The starting design is a 77-residue minibinder that lays its first strand along a YbjN domain-containing protein from Actinomycetes. Every structure and effect described here is computed, by comparing predicted interfaces, rather than measured.

Target sequence: MSAVEVLRAYLVDNEIEHEEIGETSFSLTLPGEKKLQTPVRLDVGSHALGVHAFVCRNPDENHARVYRWLLERNLRMYAVSFAVDRTGDIYLEARLPLSAVEPDELDRILGSVLANADESFNAILELGFASSIRKEWEWRISRGESTRNLEAFRGWLEA

Starting design: MTLRERAIRAFRKYAKVAAVNELPLGVIAQVIRYRDDDGEVVFLQIDIPYRAAELSDEELEEVVREKVEEERRKWGQ

The predicted pose of the binder on its target:
Amino acid sequence: MSAVEVLRAYLVDNEIEHEEIGETSFSLTLPGEKKLQTPVRLDVGSHALGVHAFVCRNPDENHARVYRWLLERNLRMYAVSFAVDRTGDIYLEARLPLSAVEPDELDRILGSVLANADESFNAILELGFASSIRKEWEWRISRGESTRNLEAFRGWLEA
Amino acid sequence: MTLRERAIRAFRKYAKVAAVNELPLGVIAQVIRYRDDDGEVVFLQIDIPYRAAELSDEELEEVVREKVEEERRKWGQ
């Protein structure tokens, strides 16, 4: 079976919603708890399967601290790495040799994408959007509005 | 109904939506843009501020429409 056929069968067998784009690309969205939706593009090339997952838009601030955090995290993630594109957006990236495209490895890589995107999301927001988080917190408190959407940051907001 | 849920419905009227998440200042949507000859799928990022929760659904749809059109112009669509 071709890598495209293996990937397609894997997605269908595991009931993962996806769209096929052209003959060799797939788009899908992974559900998380902290980052509710992580969009993923899968591109079957001539030598490798490319995995591209959007994590977070270009941070507002503290870029050096964000990038250091991402680089240190890269040391401990299975088969994926954080990357920053030319617009400053943050992705998780992987390339898998076509000979390794099989259900168990697809499970491991997509699981790694989901877990790492979901587990890193609040840390990236806290570092890269700190001023915006505090401004929104203060605004909601001043108006007597709910701060539930900011609960992940309450500890440092109230420190 | 949350702003995120309202935004999802509004965005679906004007774009193919890949994801909508909450950010500290609002919600962010990734909408799909197809590149021509590259065959690459690109996500356009569009923010909706939390203050938009004060808008009616009709007003929110108009805001979303304008933002989608603006992002498409930036990318030459």

In strand 1 of the binder, Ala18 and Val20 form backbone hydrogen bonds to the target's Thr29 and Gln37. The following loop sets binder Pro24 against the target's helical residues Leu125, Phe129 and Ile133. Binder strands 2 and 3 cover target Pro39 and Phe54, and salt bridges reach target Glu19, Arg41 and Arg57. This design is the first running best.

## Variant 1: Ala19

The binder bearing glutamine in place of Ala19 is predicted to engage the target less tightly than the running best does. This strand 1 alanine rests against the target's Gln37 and Pro39, whereas the variant has no reliable placement. A longer side chain may not fit there. Alanine stays.

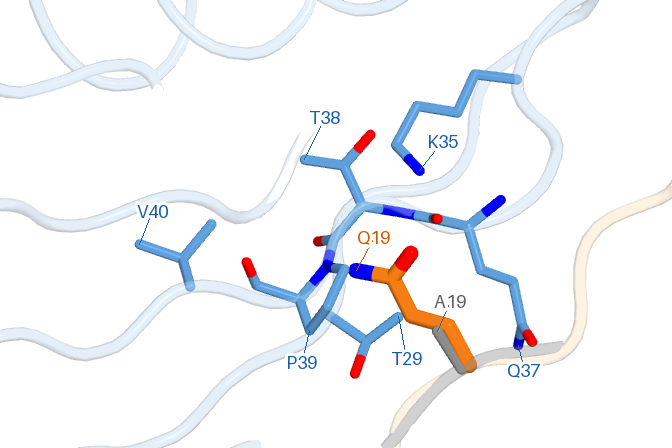
Glutamine in place of Ala19, overlaid on the earlier pose near target Gln37 and Pro39, with the old side chain gray, the new one orange and target residues blue. Only one of the repeated predictions is pictured each time, with dashes for its possible hydrogen bonds; some don't hold up in repeat predictions, and the text doesn't count them.

## Variant 2: Arg51

The variant with isoleucine in place of Arg51 is judged a weaker predicted binder than the running best. This helix 2 arginine has no consistent target partner in the starting design, yet the variant's pose is uncertain. The contacts do not explain the loss, and the edit is dropped.

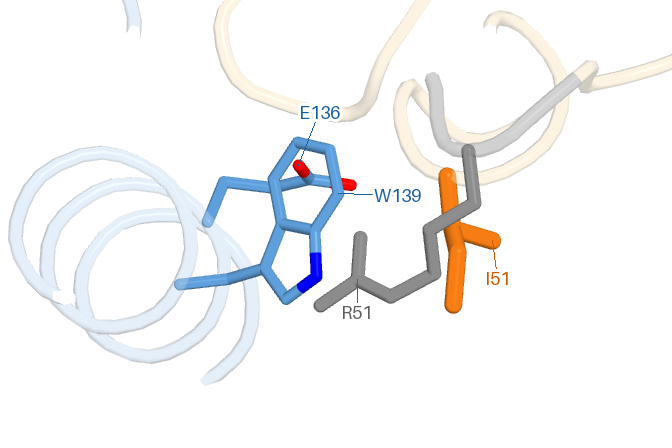
Isoleucine in place of Arg51, with target Glu136 and Trp139.

## Variant 3: Ala19

Where asparagine stands in place of Ala19, predicted affinity falls steeply. Alanine's fit against target Gln37 and Pro39 gives way to an unsettled pose. Asparagine is shorter than glutamine, but it may still crowd a spot suited to a methyl group. Alanine stays.

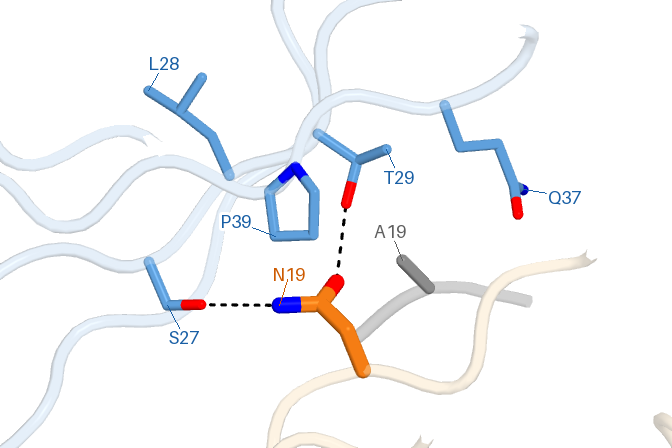
Asparagine in place of Ala19, with target Thr29, Gln37 and Pro39.

## Variant 4: Asn21

With glutamine in place of Asn21, modelled binding deteriorates sharply versus the running best. The strand 1 asparagine hydrogen-bonds to the backbone of target Leu36 and Gln37, and the variant cannot be placed with confidence. Glutamine carries the same amide one carbon farther out, so reach probably matters. Asparagine is retained.

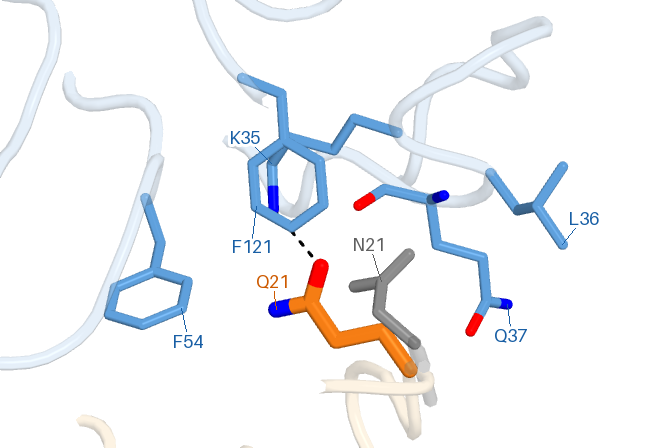
Glutamine in place of Asn21, with target Lys35, Leu36 and Gln37.

## Variant 5: Leu25

Tyrosine in place of Leu25 is predicted to be favorable for binding. In the binder's loop, leucine touches only target Ser132, while tyrosine also lies against Phe129. The broad ring plausibly covers more of this helical surface, outweighing the lost packing of binder Lys16 on target Glu19. This variant becomes the running best.

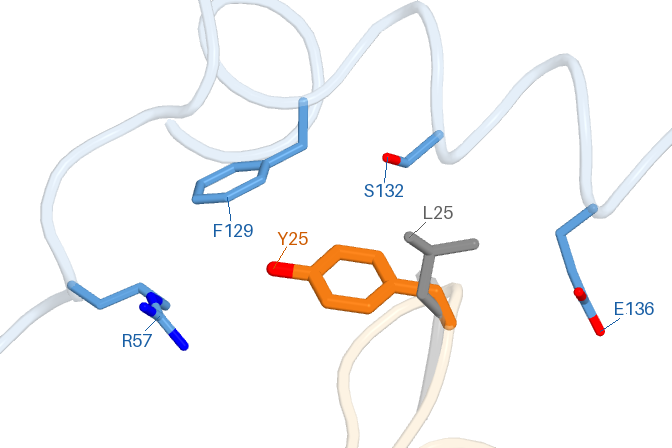
Tyrosine in place of Leu25, with target Phe129 and Ser132.

## Variant 6: Tyr25

The binder bearing histidine in place of Tyr25 is expected to hold the target less tightly than the running best does. Histidine gives up target Phe129 and Ser132 and only grazes Arg57. Its smaller, more polar ring seems a poor substitute, although binder Pro24 picks up the Ser132 contact. Tyrosine stays.

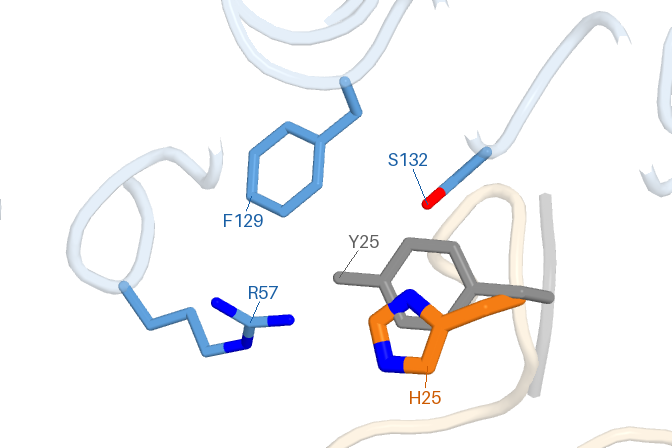
Histidine in place of Tyr25, with target Arg57, Phe129 and Ser132.

## Variant 7: Arg4

Against the running best, the variant with valine in place of Arg4 is judged far worse in predicted binding. From helix 1, arginine leans on target Leu36 and hydrogen-bonds to Gln37. Valine, short and nonpolar, keeps neither contact, which likely contributes to the drop. Binder Tyr50 also loses its hydrogen bond to target Asn149. Arginine is retained.

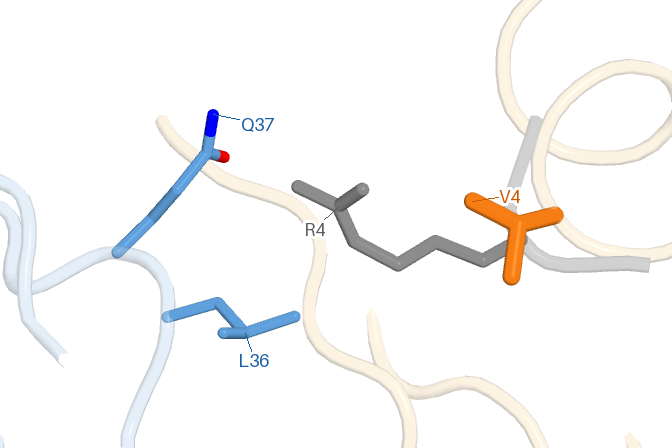
Valine in place of Arg4, with target Leu36 and Gln37.

## Variant 8: Ala19

Where isoleucine stands in place of Ala19, computed affinity drops a long way. No dependable pose replaces alanine's contact with target Gln37 and Pro39. Since a hydrophobic side chain fares badly alongside the two amides, size looks like the shared problem. The edit is dropped.

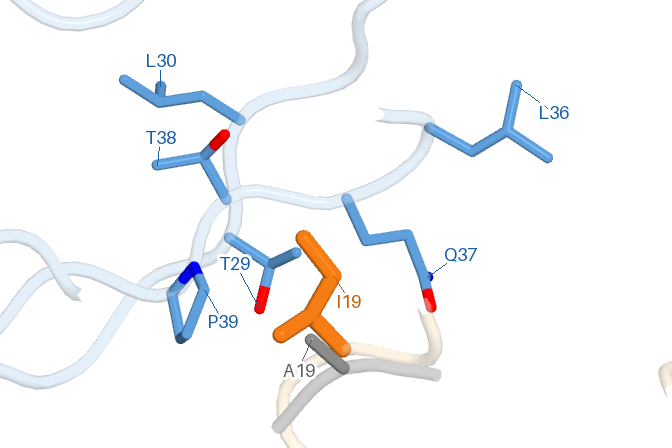
Isoleucine in place of Ala19, overlaid on the earlier pose near target Gln37 and Pro39.

## Variant 9: Asp47

With isoleucine in place of Asp47, predicted binding deteriorates greatly versus the running best. The strand 3 aspartate forms a salt bridge with target Arg57, and the variant's placement is unreliable. A hydrocarbon side chain cannot pair with arginine's charge, so the bridge may be an anchor. Aspartate stays.

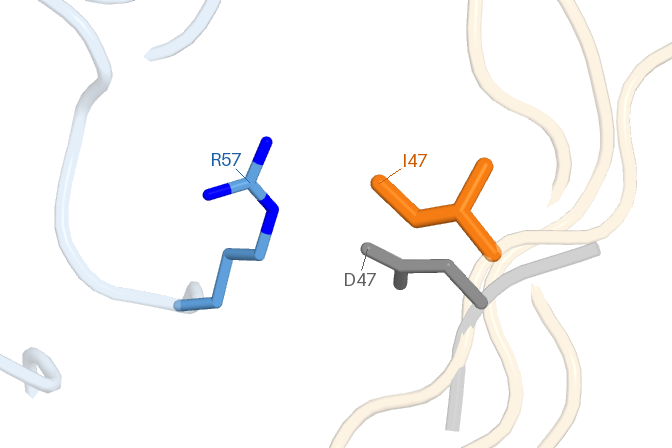
Isoleucine in place of Asp47, with target Arg57.

## Variant 10: Ala18

Leucine in place of Ala18 is predicted to be unfavorable. It keeps the strand 1 backbone hydrogen bond to target Thr29 and adds packing on Pro39. However, binder Tyr34 loses target Glu19 and Ile21, and binder Phe43 loses target Val40. The extra bulk may unseat the neighboring strands, and alanine is retained.

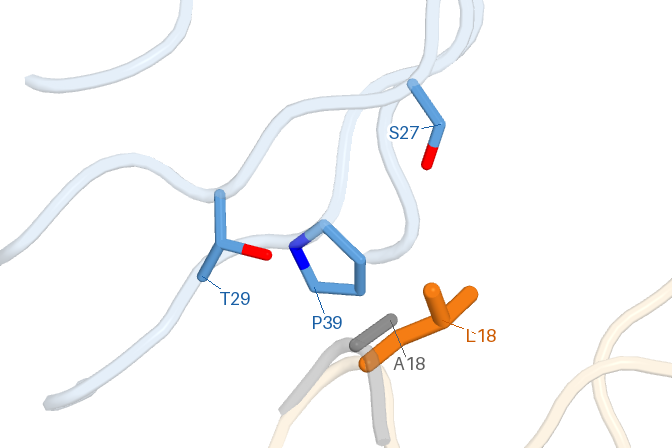
Leucine in place of Ala18, with target Ser27, Thr29 and Pro39.

## Variant 11: Val20

The binder bearing lysine in place of Val20 is predicted to engage the target far less tightly than the running best does. Valine bonds to target Gln37 through its backbone, while the variant finds no clear pose. Lysine has the same backbone, so the cause may be indirect, perhaps valine's stronger preference for strands. Valine stays.

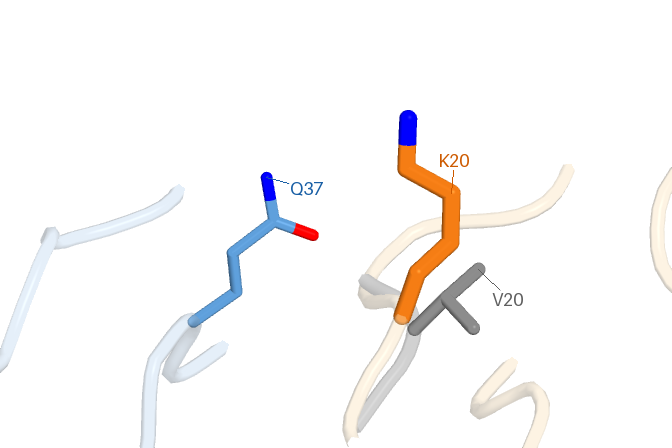
Lysine in place of Val20, with target Gln37.

## Variant 12: Arg51

The variant with leucine in place of Arg51 is judged worse than the running best in modelled binding. In this background, arginine forms a salt bridge with target Glu136 and rests on Trp139, despite the like charge of nearby Arg140. Leucine makes no lasting contact. Losing the bridge may contribute, though that cannot explain the earlier isoleucine result. Arginine stays.

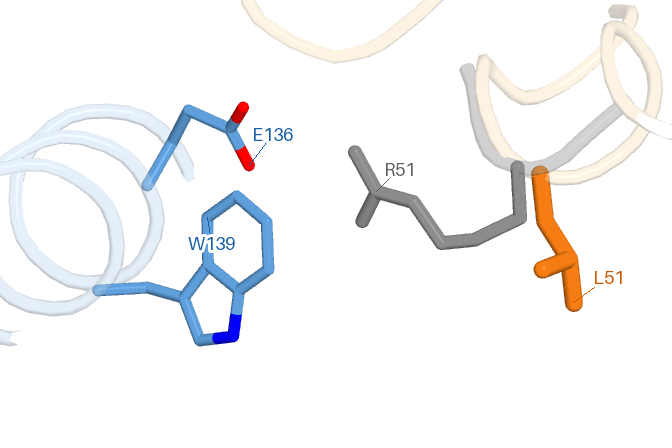
Leucine in place of Arg51, with target Glu136 and Trp139.

## Variant 13: Gln30

Where threonine stands in place of Gln30, predicted affinity is roughly preserved. The shorter strand 2 residue keeps target Pro39 but lets go of Phe54, which binder Ile28 now covers, perhaps in compensation. Binder Arg51 loses its bridge to target Glu136 with no evident net cost. The running best keeps glutamine.

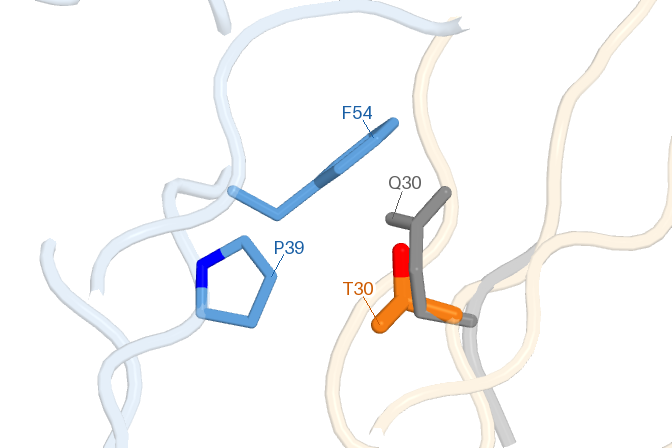
Threonine in place of Gln30, with target Pro39 and Phe54.

## Variant 14: Val27

With glutamate in place of Val27, predicted binding improves greatly over the running best. Neither side chain at this strand 2 position holds a target contact, but the pose shifts. Binder Ala18 and Val31 gain target Pro39, and binder Tyr25 gains target Ile133. Meanwhile binder Arg4, Ile28 and Gln30 stop packing on target Leu36, Arg57 and Pro39, respectively.

The benefit presumably comes from this reseating, though the contacts do not show why glutamate causes it. This variant becomes the running best.

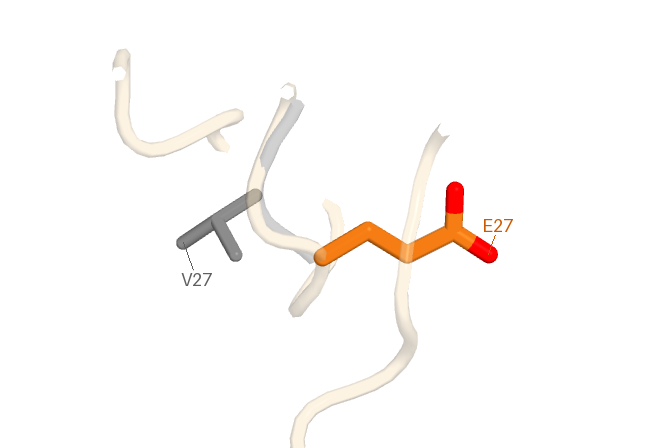
Glutamate in place of Val27, with no target residue close enough to be drawn.

## Variant 15: Gln45

Glutamate in place of Gln45 is predicted to be strongly unfavorable. Both strand 3 side chains lie against target Phe54 and Arg57, but a hydrogen bond to the Arg57 backbone is traded for a salt bridge. Glutamate lacks the amide's hydrogen bond donor and may also repel the binder's own Asp47. Binder Trp75 loses target Asp85 too. Glutamine stays.

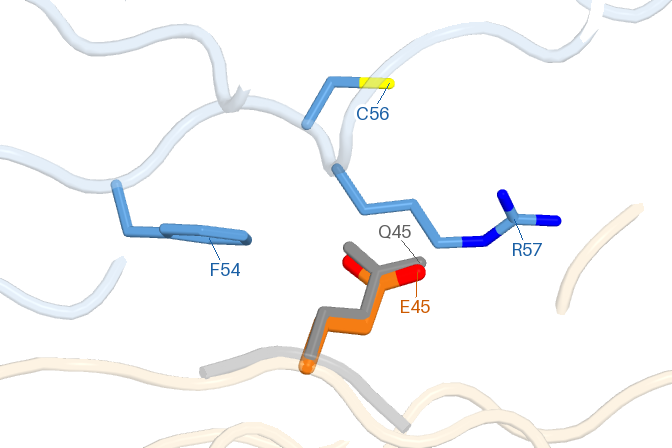
Glutamate in place of Gln45, with target Phe54, Cys56 and Arg57.

## Variant 16: Gly76

The binder bearing arginine in place of Gly76 is expected to engage the target about as tightly as the running best does. Either residue, at the end of helix 3, merely brushes target Arg86, suggesting a peripheral position. The edit is not carried forward.

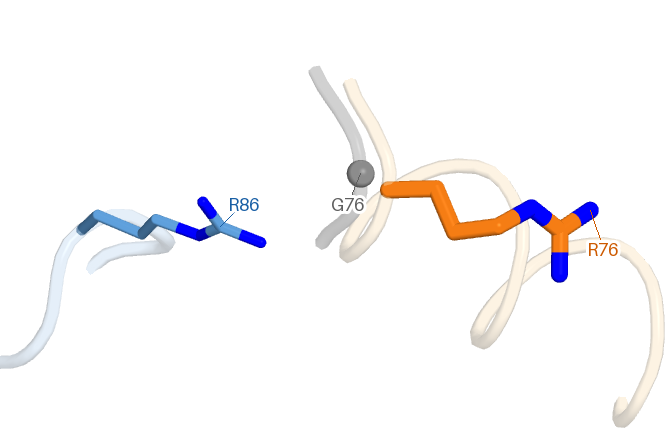
Arginine in place of Gly76, with target Arg86.

## Variant 17: Asn21

The variant with aspartate in place of Asn21 is judged about equivalent to the running best in predicted binding. Aspartate keeps the hydrogen bonds to the backbone of target Leu36 and Gln37 and adds a salt bridge to Lys35, with no net gain. Taken with the glutamine result, this suggests length matters more than charge. Asparagine stays.

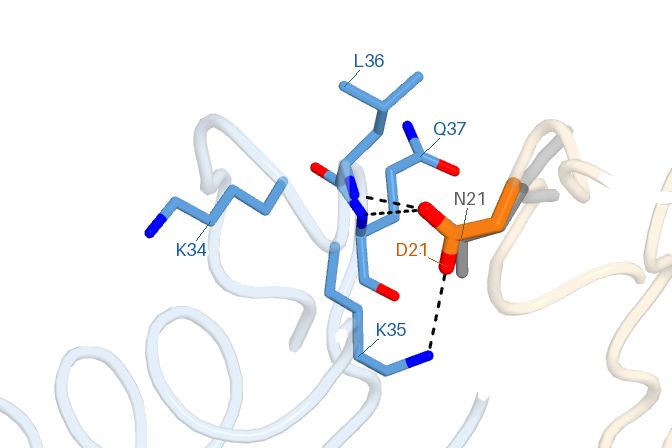
Aspartate in place of Asn21, with target Lys35, Leu36 and Gln37.

## Variant 18: Ala19

Where glutamate stands in place of Ala19, modelled affinity falls sharply. Glutamate still touches target Gln37 and gains a hydrogen bond to Thr29, but loses Pro39. Next door, binder Ala18 loses both Pro39 and its backbone bond to Thr29. A larger side chain again seems to disturb the seating of strand 1, so alanine stays.

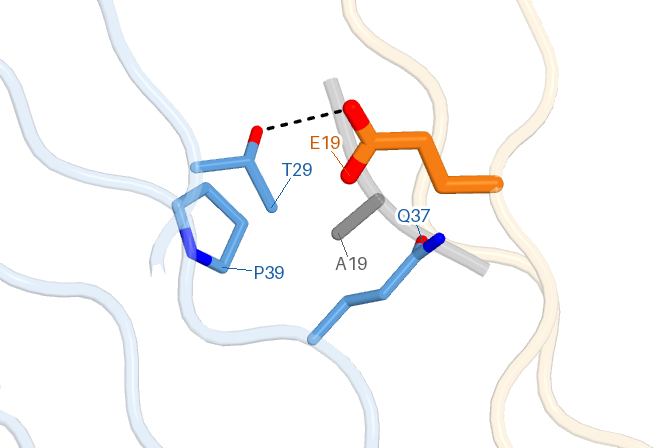
Glutamate in place of Ala19, with target Thr29, Gln37 and Pro39.

## Variant 19: Tyr50

With glutamate in place of Tyr50, predicted binding deteriorates heavily versus the running best. The helix 2 tyrosine only skims target Arg140, and glutamate only skims Glu136. Repulsion between the acids is possible, but such faint contacts do not account for so large a loss. Tyrosine stays.

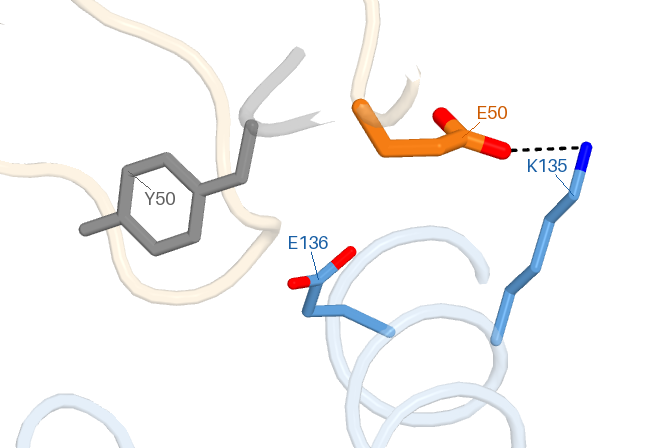
Glutamate in place of Tyr50, with the old binder overlaid on the new pose near target Lys135 and Glu136.

## The final design

The overall best is variant 14, carrying tyrosine in place of Leu25 and glutamate in place of Val27. Its interface is modelled confidently, and its predicted binding is far better than the start's.

Final sequence: MTLRERAIRAFRKYAKVAAVNELPYGEIAQVIRYRDDDGEVVFLQIDIPYRAAELSDEELEEVVREKVEEERRKWGQ

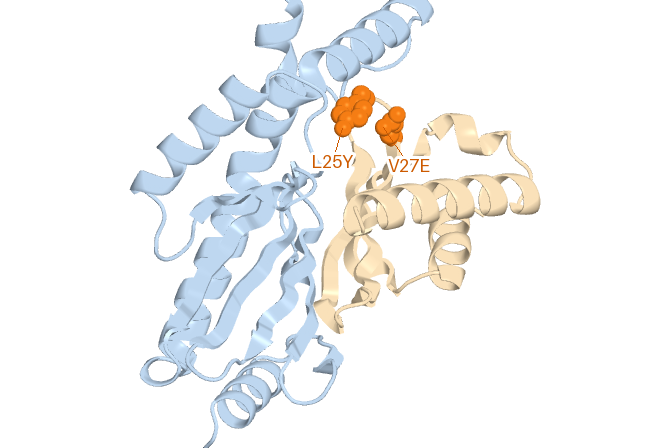
The whole final complex, with the target pale blue, the binder pale orange and side chains that differ from the start as orange spheres.

The predictions favor a binder whose first strand lies close against target Thr29, Gln37 and Pro39, with alanine at binder positions 18 and 19, valine at 20, and a short asparagine or aspartate at 21. They favor binder Pro24 and a large aromatic at 25 over the target's hydrophobic helical patch. At target Arg57, they favor a neutral amide at binder position 45 and an acid at 47. Binder Val31, Arg33, Val41, Phe43 and Trp75 also support the modelled interface, but are untested.

Glutamate at binder position 27 is favored despite making no steady contact, as is keeping Arg4, Tyr50 and Arg51, while positions 30 and 76 tolerate the edits tried. The predictions argue against extra bulk in strand 1, histidine at 25, and hydrophobic replacements for the binder's charges at 4, 47 and 51. They also warn against trading an existing hydrogen bond to the target's backbone for a new salt bridge at position 45.